Designing a minibinder for Afipia lysozyme

The target is lysozyme from Afipia: MLTSAIAPAVEPLRMGPAGLELLRAFESCMKAVPNRKGFFATYMDSAGVLTIGWGHTNHHLPRFASGAIWSHAECDAALAGDMMTFERHVHDLCHIHLEQHEFDALVSWSFNTGGPAHATLWRKLNAGDRAAVPRELAKWNRAGGRVLAGLTRRRKAEGLMFAGDVKGALALAHA

The starting binder is: MRDEEIERRFRELIRSFGLDPDNYSFNPERVKMFQSPPTPIEDDPELARAFERRLEEFKRWVRSL

A model of the two together, with the target as the first chain:
Amino acid sequence: MLTSAIAPAVEPLRMGPAGLELLRAFESCMKAVPNRKGFFATYMDSAGVLTIGWGHTNHHLPRFASGAIWSHAECDAALAGDMMTFERHVHDLCHIHLEQHEFDALVSWSFNTGGPAHATLWRKLNAGDRAAVPRELAKWNRAGGRVLAGLTRRRKAEGLMFAGDVKGALALAHA
Amino acid sequence: MRDEEIERRFRELIRSFGLDPDNYSFNPERVKMFQSPPTPIEDDPELARAFERRLEEFKRWVRSL
Repeated sequence: MLTSAIAPAVEPLRMGPAGLELLRAFESCMKAVPNRKGFFATYMDSAGVLTIGWGHTNHHLPRFASGAIWSHAECDAALAGDMMTFERHVHDLCHIHLEQHEFDALVSWSFNTGGPAHATLWRKLNAGDRAAVPRELAKWNRAGGRVLAGLTRRRKAEGLMFAGDVKGALALAHA
Repeated sequence: MRDEEIERRFRELIRSFGLDPDNYSFNPERVKMFQSPPTPIEDDPELARAFERRLEEFKRWVRSL
């Protein structure tokens, strides 16, 4: 494999512990198996999609069948794999330096909404206008033609995380 | 590939209602739509019902993939 002969590439960020806690607080619809602590069953989510663990579906590997039972470790591994798509997405669209808390917030938003490439958030961020990002996140609080309080809370928590108020973000996510 | 085709059809759906697709996002993994302002469909119940029917047809197609 060929590597660059110039200065070593900066290692891309991965979702950190604070970002994982934030994401898990908002994706906390795991179905425990009765009398089997630490094991989780498949379920149908509100959109009718077969799901297991931290919102994992057959859209990503690993694939699973209805009736599968996963350990907590398997659920965590699947989430880590699912996040890789959105971590890459943030790296592809953001061209300026990100602190860990800024990256974590953008991955959380992208995991939820898809982080559409045409969102004004990316243009303002890439122009160095970090202060605009929490305001741009807040715009993405509607589904089904209505403002949803749960989305408003999630966007506000993500905005706090981006701005560096990690404790405030996590407190809001657990409220 | 599949996600690109889903996005392309989603944006066409949005445009077919005279709406700006840049104010909408579709998450194919969760089969859910998200919106940012301006959201003129909120002010027109007949347009909203027609849009919801077409969106549900689109979602059924996505689930069938």

Every structure and binding effect described here is predicted by computation rather than measured.

1. What does F34N do in the binder's second strand? Prediction: It ranks far worse, and the starting sequence remains the working design. Phe34 rests against target Asn112, Thr113 and Leu151, whereas the asparagine candidate cannot be placed reliably on the target. A small polar amide probably cannot replace the ring's broad nonpolar surface.

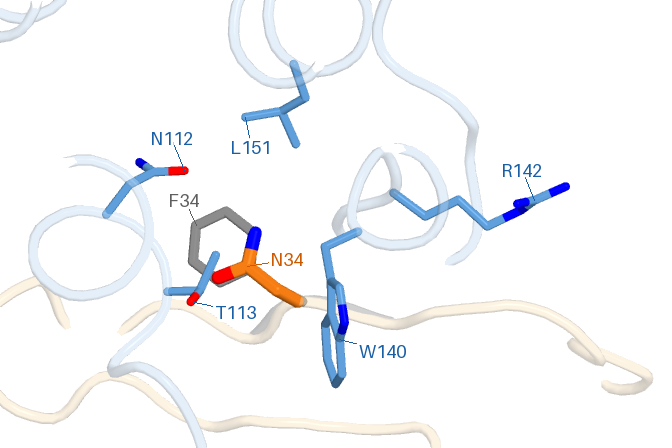
F34N beside target Asn112, Thr113 and Leu151, with the old side chain gray, the new one orange and target residues blue. Dashes in these pictures mark polar contacts in a single prediction; the description keeps to bonds found in a majority of the models.

2. How does R30Y fare in the loop between the binder's strands? Prediction: It comes out behind and is dropped. Arg30 forms a salt bridge with target Glu27 and a hydrogen bond to the backbone of target Gly55. With tyrosine the binding arrangement is uncertain, which suggests that the positive charge matters here.

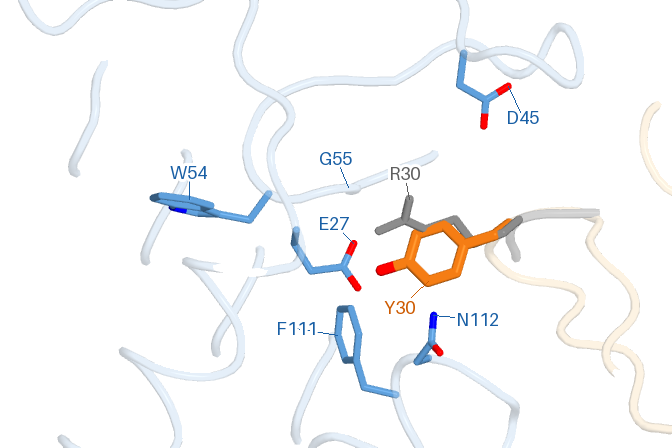
R30Y with target Glu27, Asp45 and Gly55.

3. What happens when Q35N shortens a side chain in the second strand? Prediction: The mutation is tolerated, but without a gain Gln35 stays. Both residues pair backbone to backbone with target Arg142 and hydrogen-bond to the backbone of target Gly145. Asn35 also leans on Arg142, and binder Tyr24, Met33 and Phe34 gain contacts with target His118, Gly144 and Ala143, respectively, to no net benefit.

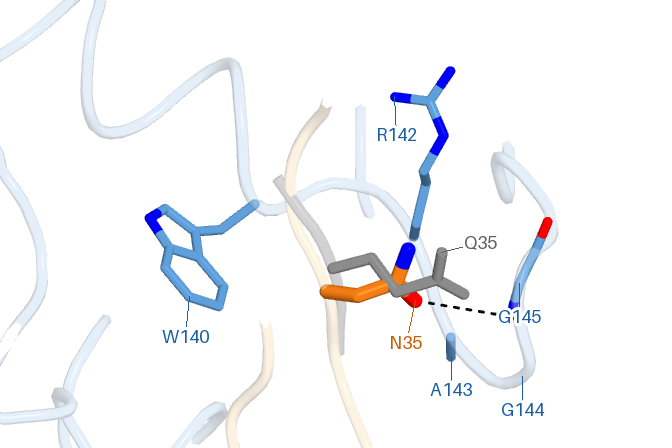
Q35N with target Arg142 and Gly145.

4. What follows from F34G, which removes the ring from the second strand? Prediction: This is very damaging, and Phe34 stays. Glycine has no side chain to lay against target Asn112, Thr113 and Leu151, and no dependable complex emerges. As with asparagine, the loss of nonpolar bulk is a likely cause.

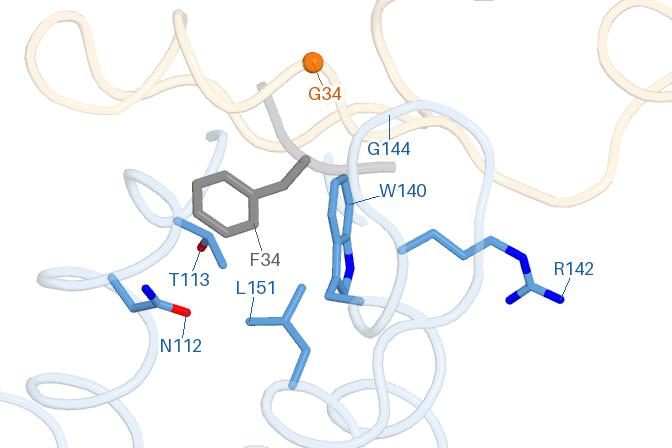
F34G laid onto the earlier design's pose, with target Asn112, Thr113 and Leu151.

5. How does S36A affect the loop after the second strand? Prediction: The candidate ranks better and becomes the working design. Alanine sits against target Lys139 and Trp140 just as serine does, while binder Thr39 loses touch with target Arg142. A methyl group may suit the tryptophan ring and the lysine's carbon chain better than a hydroxyl, which prefers water or a hydrogen-bond partner.

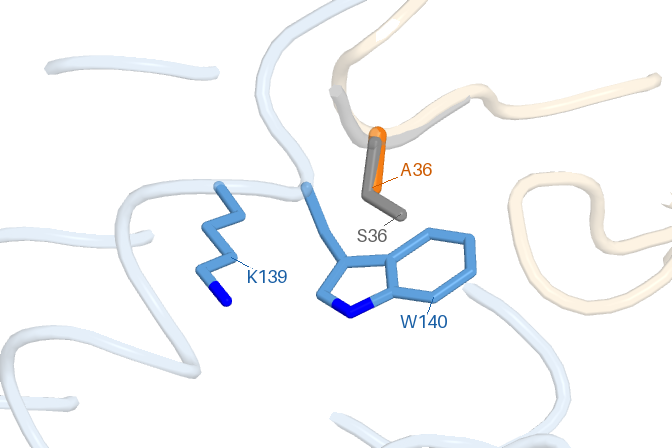
S36A with target Lys139 and Trp140.

6. Does R2N, in the binder's first helix, change anything? Prediction: It ranks about the same and is not adopted. Neither arginine nor asparagine holds a lasting contact with the target in this comparison, so the charge seems to matter little.

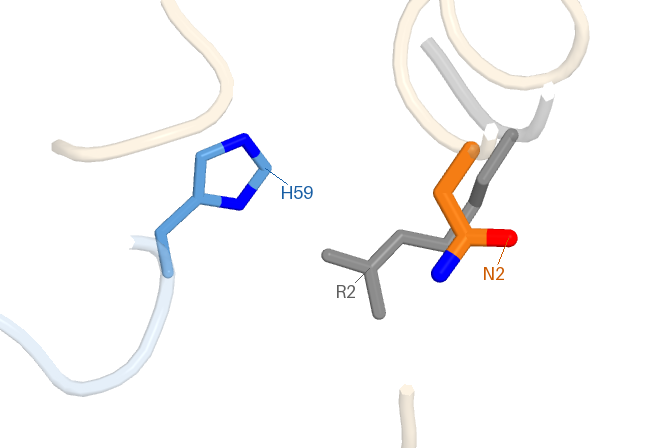
R2N with target His59.

7. What is the effect of N27E in the first strand? Prediction: The candidate falls far behind and is discarded. Asn27 hydrogen-bonds to the backbone of target Phe111 and Asn112, while the glutamate version has no convincing placement. An amide can donate hydrogen bonds to backbone carbonyls and a charged carboxylate cannot, which may explain the loss, although the extra length could also contribute.

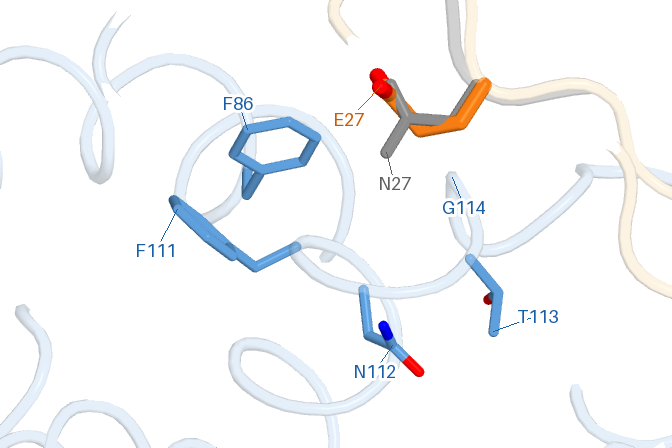
N27E with target Phe111, Asn112 and Thr113.

8. What does A36W do in the loop following the second strand? Prediction: It ranks far worse, so Ala36 stays. Alanine touches target Lys139 and Trp140, but tryptophan keeps only Lys139, and neighbouring binder Pro37 loses target Lys139 and Arg142. New contacts from binder Asn27 and Phe34 do not compensate. Since both serine and alanine fit, the bulky ring probably displaces the loop.

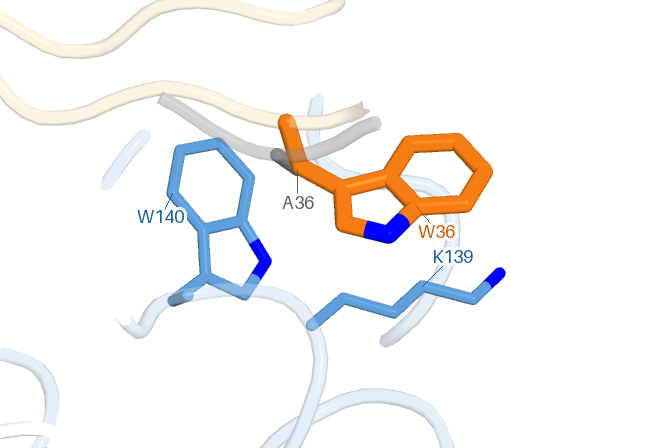
A36W with target Lys139 and Trp140.

9. How does the charge reversal E52R fare in the second helix? Prediction: It comes out far ahead and is carried forward. Neither side chain keeps in contact with the target, although binder Asn27 now also nestles against target Thr113 and Gly114. The contacts do not readily explain so large a gain; an indirect effect on the binder's fold or overall charge is possible.

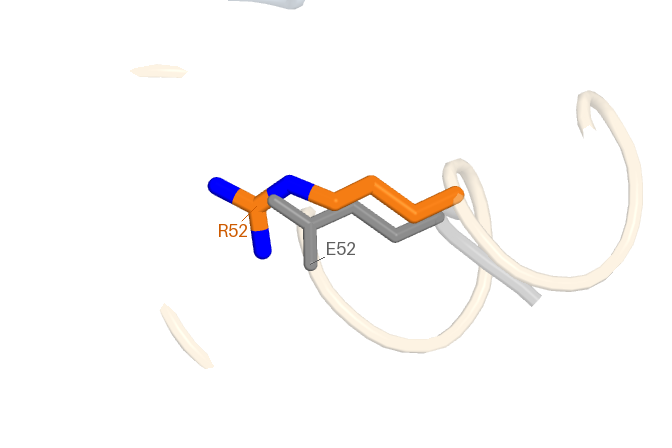
E52R, with no target residue close enough to be drawn.

10. What do E29R, in the loop between the strands, and V31L, in the second strand, do together? Prediction: The pair is advantageous, and both join the working design. Glu29 contacts target Thr57, His59 and His60 but lies near the like charge of target Asp82. Arg29 stays against Thr57, meets target Phe111 and hydrogen-bonds to the backbone of target Gly55 and Phe111. Leu31 touches target Val49 as valine does, and binder Arg30 gains a salt bridge with target Asp45. Relief of charge repulsion and the new bonds plausibly help, but neither mutation is tested alone.

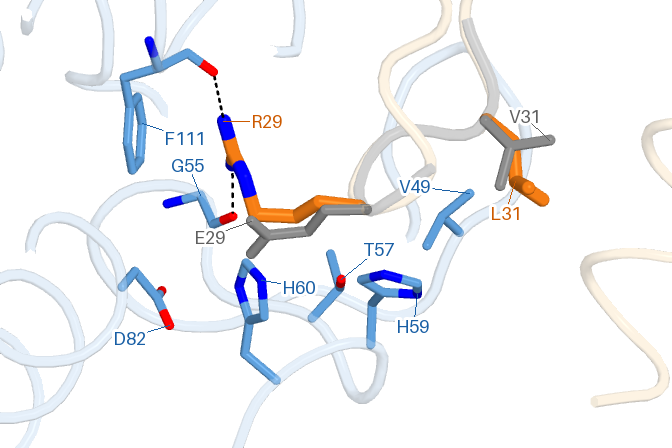
E29R and V31L with target Val49, Gly55, Thr57, Asp82 and Phe111.

11. What comes of combining Q35G in the second strand with D44N in the following loop? Prediction: The candidate ranks far worse, and neither mutation is kept. Gly35 retains the backbone pairing with target Arg142 but loses glutamine's packing there and its hydrogen bond to target Gly145. Binder position 44 has no regular target partner before or after. Elsewhere, binder Arg11 and Asn27 lose contacts while Arg29 and Met33 gain some. This comparison alone cannot separate the two mutations.

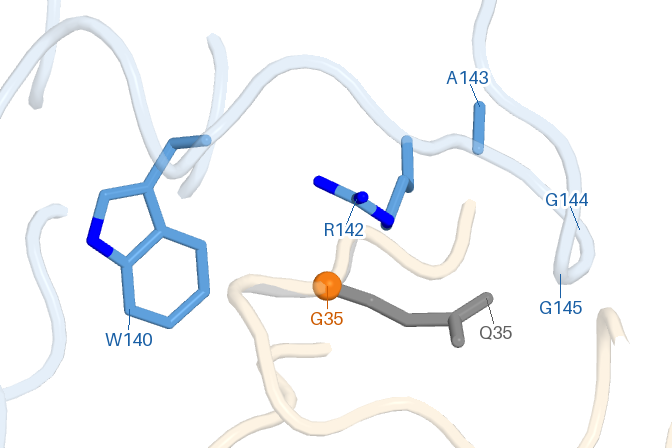
Q35G with target Arg142, Gly144 and Gly145.

12. How does M33L fare in the second strand? Prediction: It comes out level, and Met33 stays. Methionine and leucine each only graze target Arg142, Ala143 and Gly144, so exchanging these nonpolar side chains probably alters little at the interface.

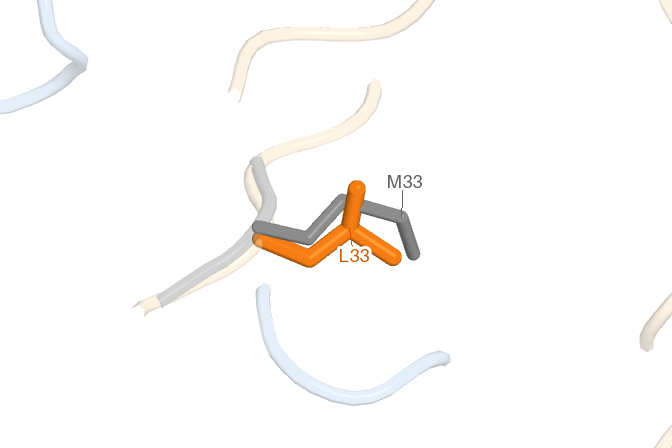
M33L, with no target residue close enough to be drawn.

13. What if Q35T puts a branched side chain in the second strand? Prediction: It is tolerated, ranking about the same, and is not adopted. Threonine keeps the backbone pairing with target Arg142 but gives up the packing against it and the hydrogen bond to target Gly145. Those contacts therefore appear dispensable, at least with a residue that suits a strand.

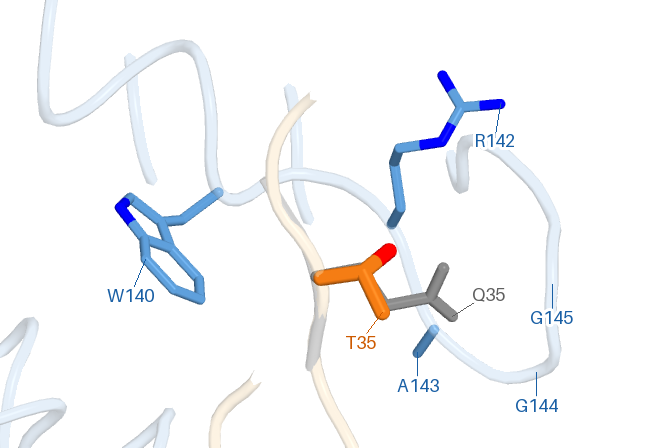
Q35T with target Arg142 and Gly145.

14. What does Q35G do by itself? Prediction: It is very damaging even without D44N, and Gln35 stays. Like threonine, glycine keeps only the backbone bond to target Arg142. Binder Ser25 also loses target Trp140, while binder Met33 and Pro38 gain contacts with target Gly144 and Arg142, respectively. Because asparagine and threonine are both tolerated, the likely problem is that glycine's flexibility loosens the strand.

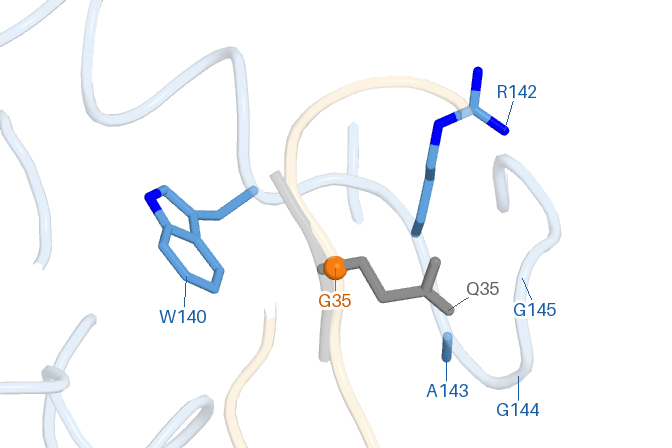
Q35G with target Trp140, Arg142, Gly144 and Gly145.

15. What is the effect of E42D in the loop before the second helix? Prediction: The ranking is essentially unchanged, and Glu42 stays. The shorter aspartate still touches target Gly145 but loses glutamate's salt bridge with target Arg142. That bridge seems to contribute little, perhaps because water competes for both charges.

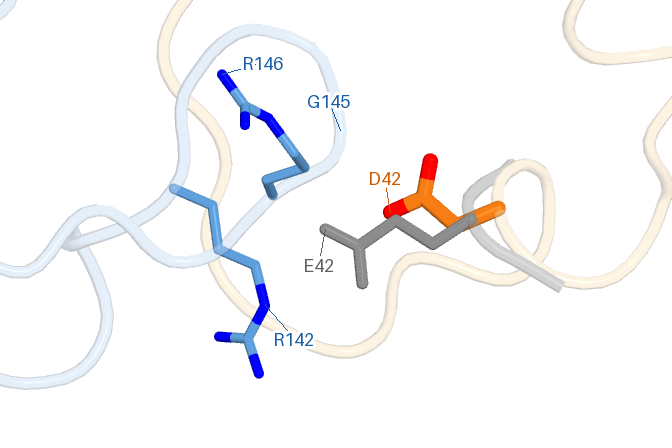
E42D with target Arg142, Gly145 and Arg146.

16. How do R30M, between the strands, and F34L, in the second strand, fare together? Prediction: They come out far behind and are dropped. Arg30's salt bridges with target Glu27 and Asp45 disappear, and methionine merely brushes target Ala47, Val49 and Asn112. Leu34 keeps target Thr113 and adds Trp140, but loses the ring's contacts with target Asn112, Ala143 and Leu151. Both losses plausibly matter, given the earlier candidates at these positions, but their shares are unknown.

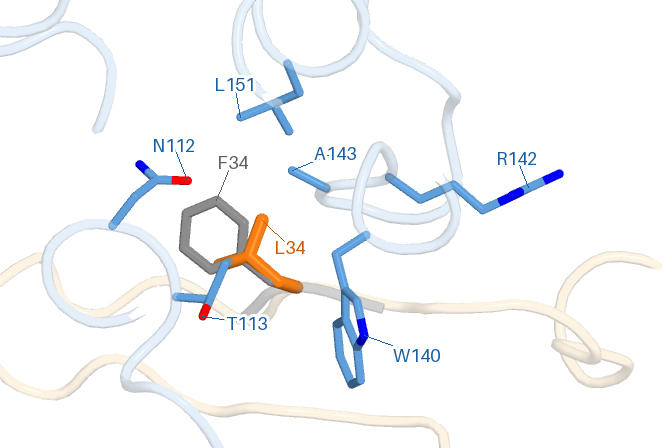
F34L with target Asn112, Thr113, Trp140, Ala143 and Leu151.

The best design overall is candidate 10, which carries E29R, V31L, S36A and E52R. It ranks far better than the start, and its interface is predicted with confidence.

Its sequence is: MRDEEIERRFRELIRSFGLDPDNYSFNPRRLKMFQAPPTPIEDDPELARAFRRRLEEFKRWVRSL

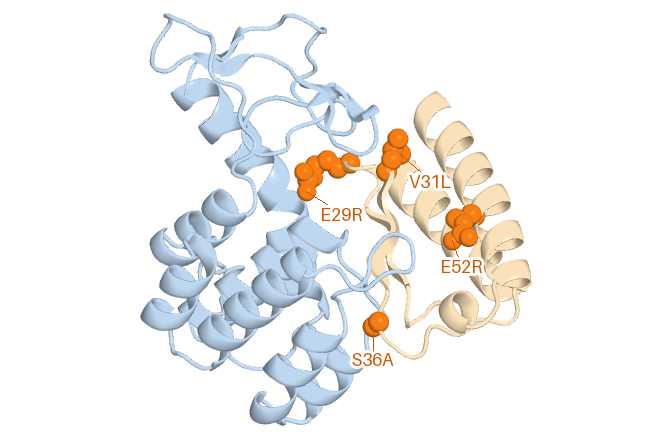
The whole final complex, with the target pale blue, the binder pale orange and side chains that differ from the start as orange spheres.

What does this target want from a binder? The predictions favor an interface carried by the binder's two strands and their adjoining loops. Binder position 27 suits an amide that bonds to the backbone of target Phe111 and Asn112. Position 30 suits arginine, facing target Glu27 and Asp45, and position 34 a phenyl ring against target Asn112, Thr113, Ala143 and Leu151. Glutamine, asparagine or threonine can serve at position 35, whose backbone pairs with target Arg142. Position 36 does best with a small nonpolar side chain beside target Lys139 and Trp140.

The predictions also favor binder Arg29 and Leu31 as a pair, and Arg52 for reasons the contacts leave open, while accepting the changes tried at positions 2, 33 and 42. They disfavor glutamate at 27, removing the charge at 30, small residues at 34, glycine at 35 and a bulky ring at 36.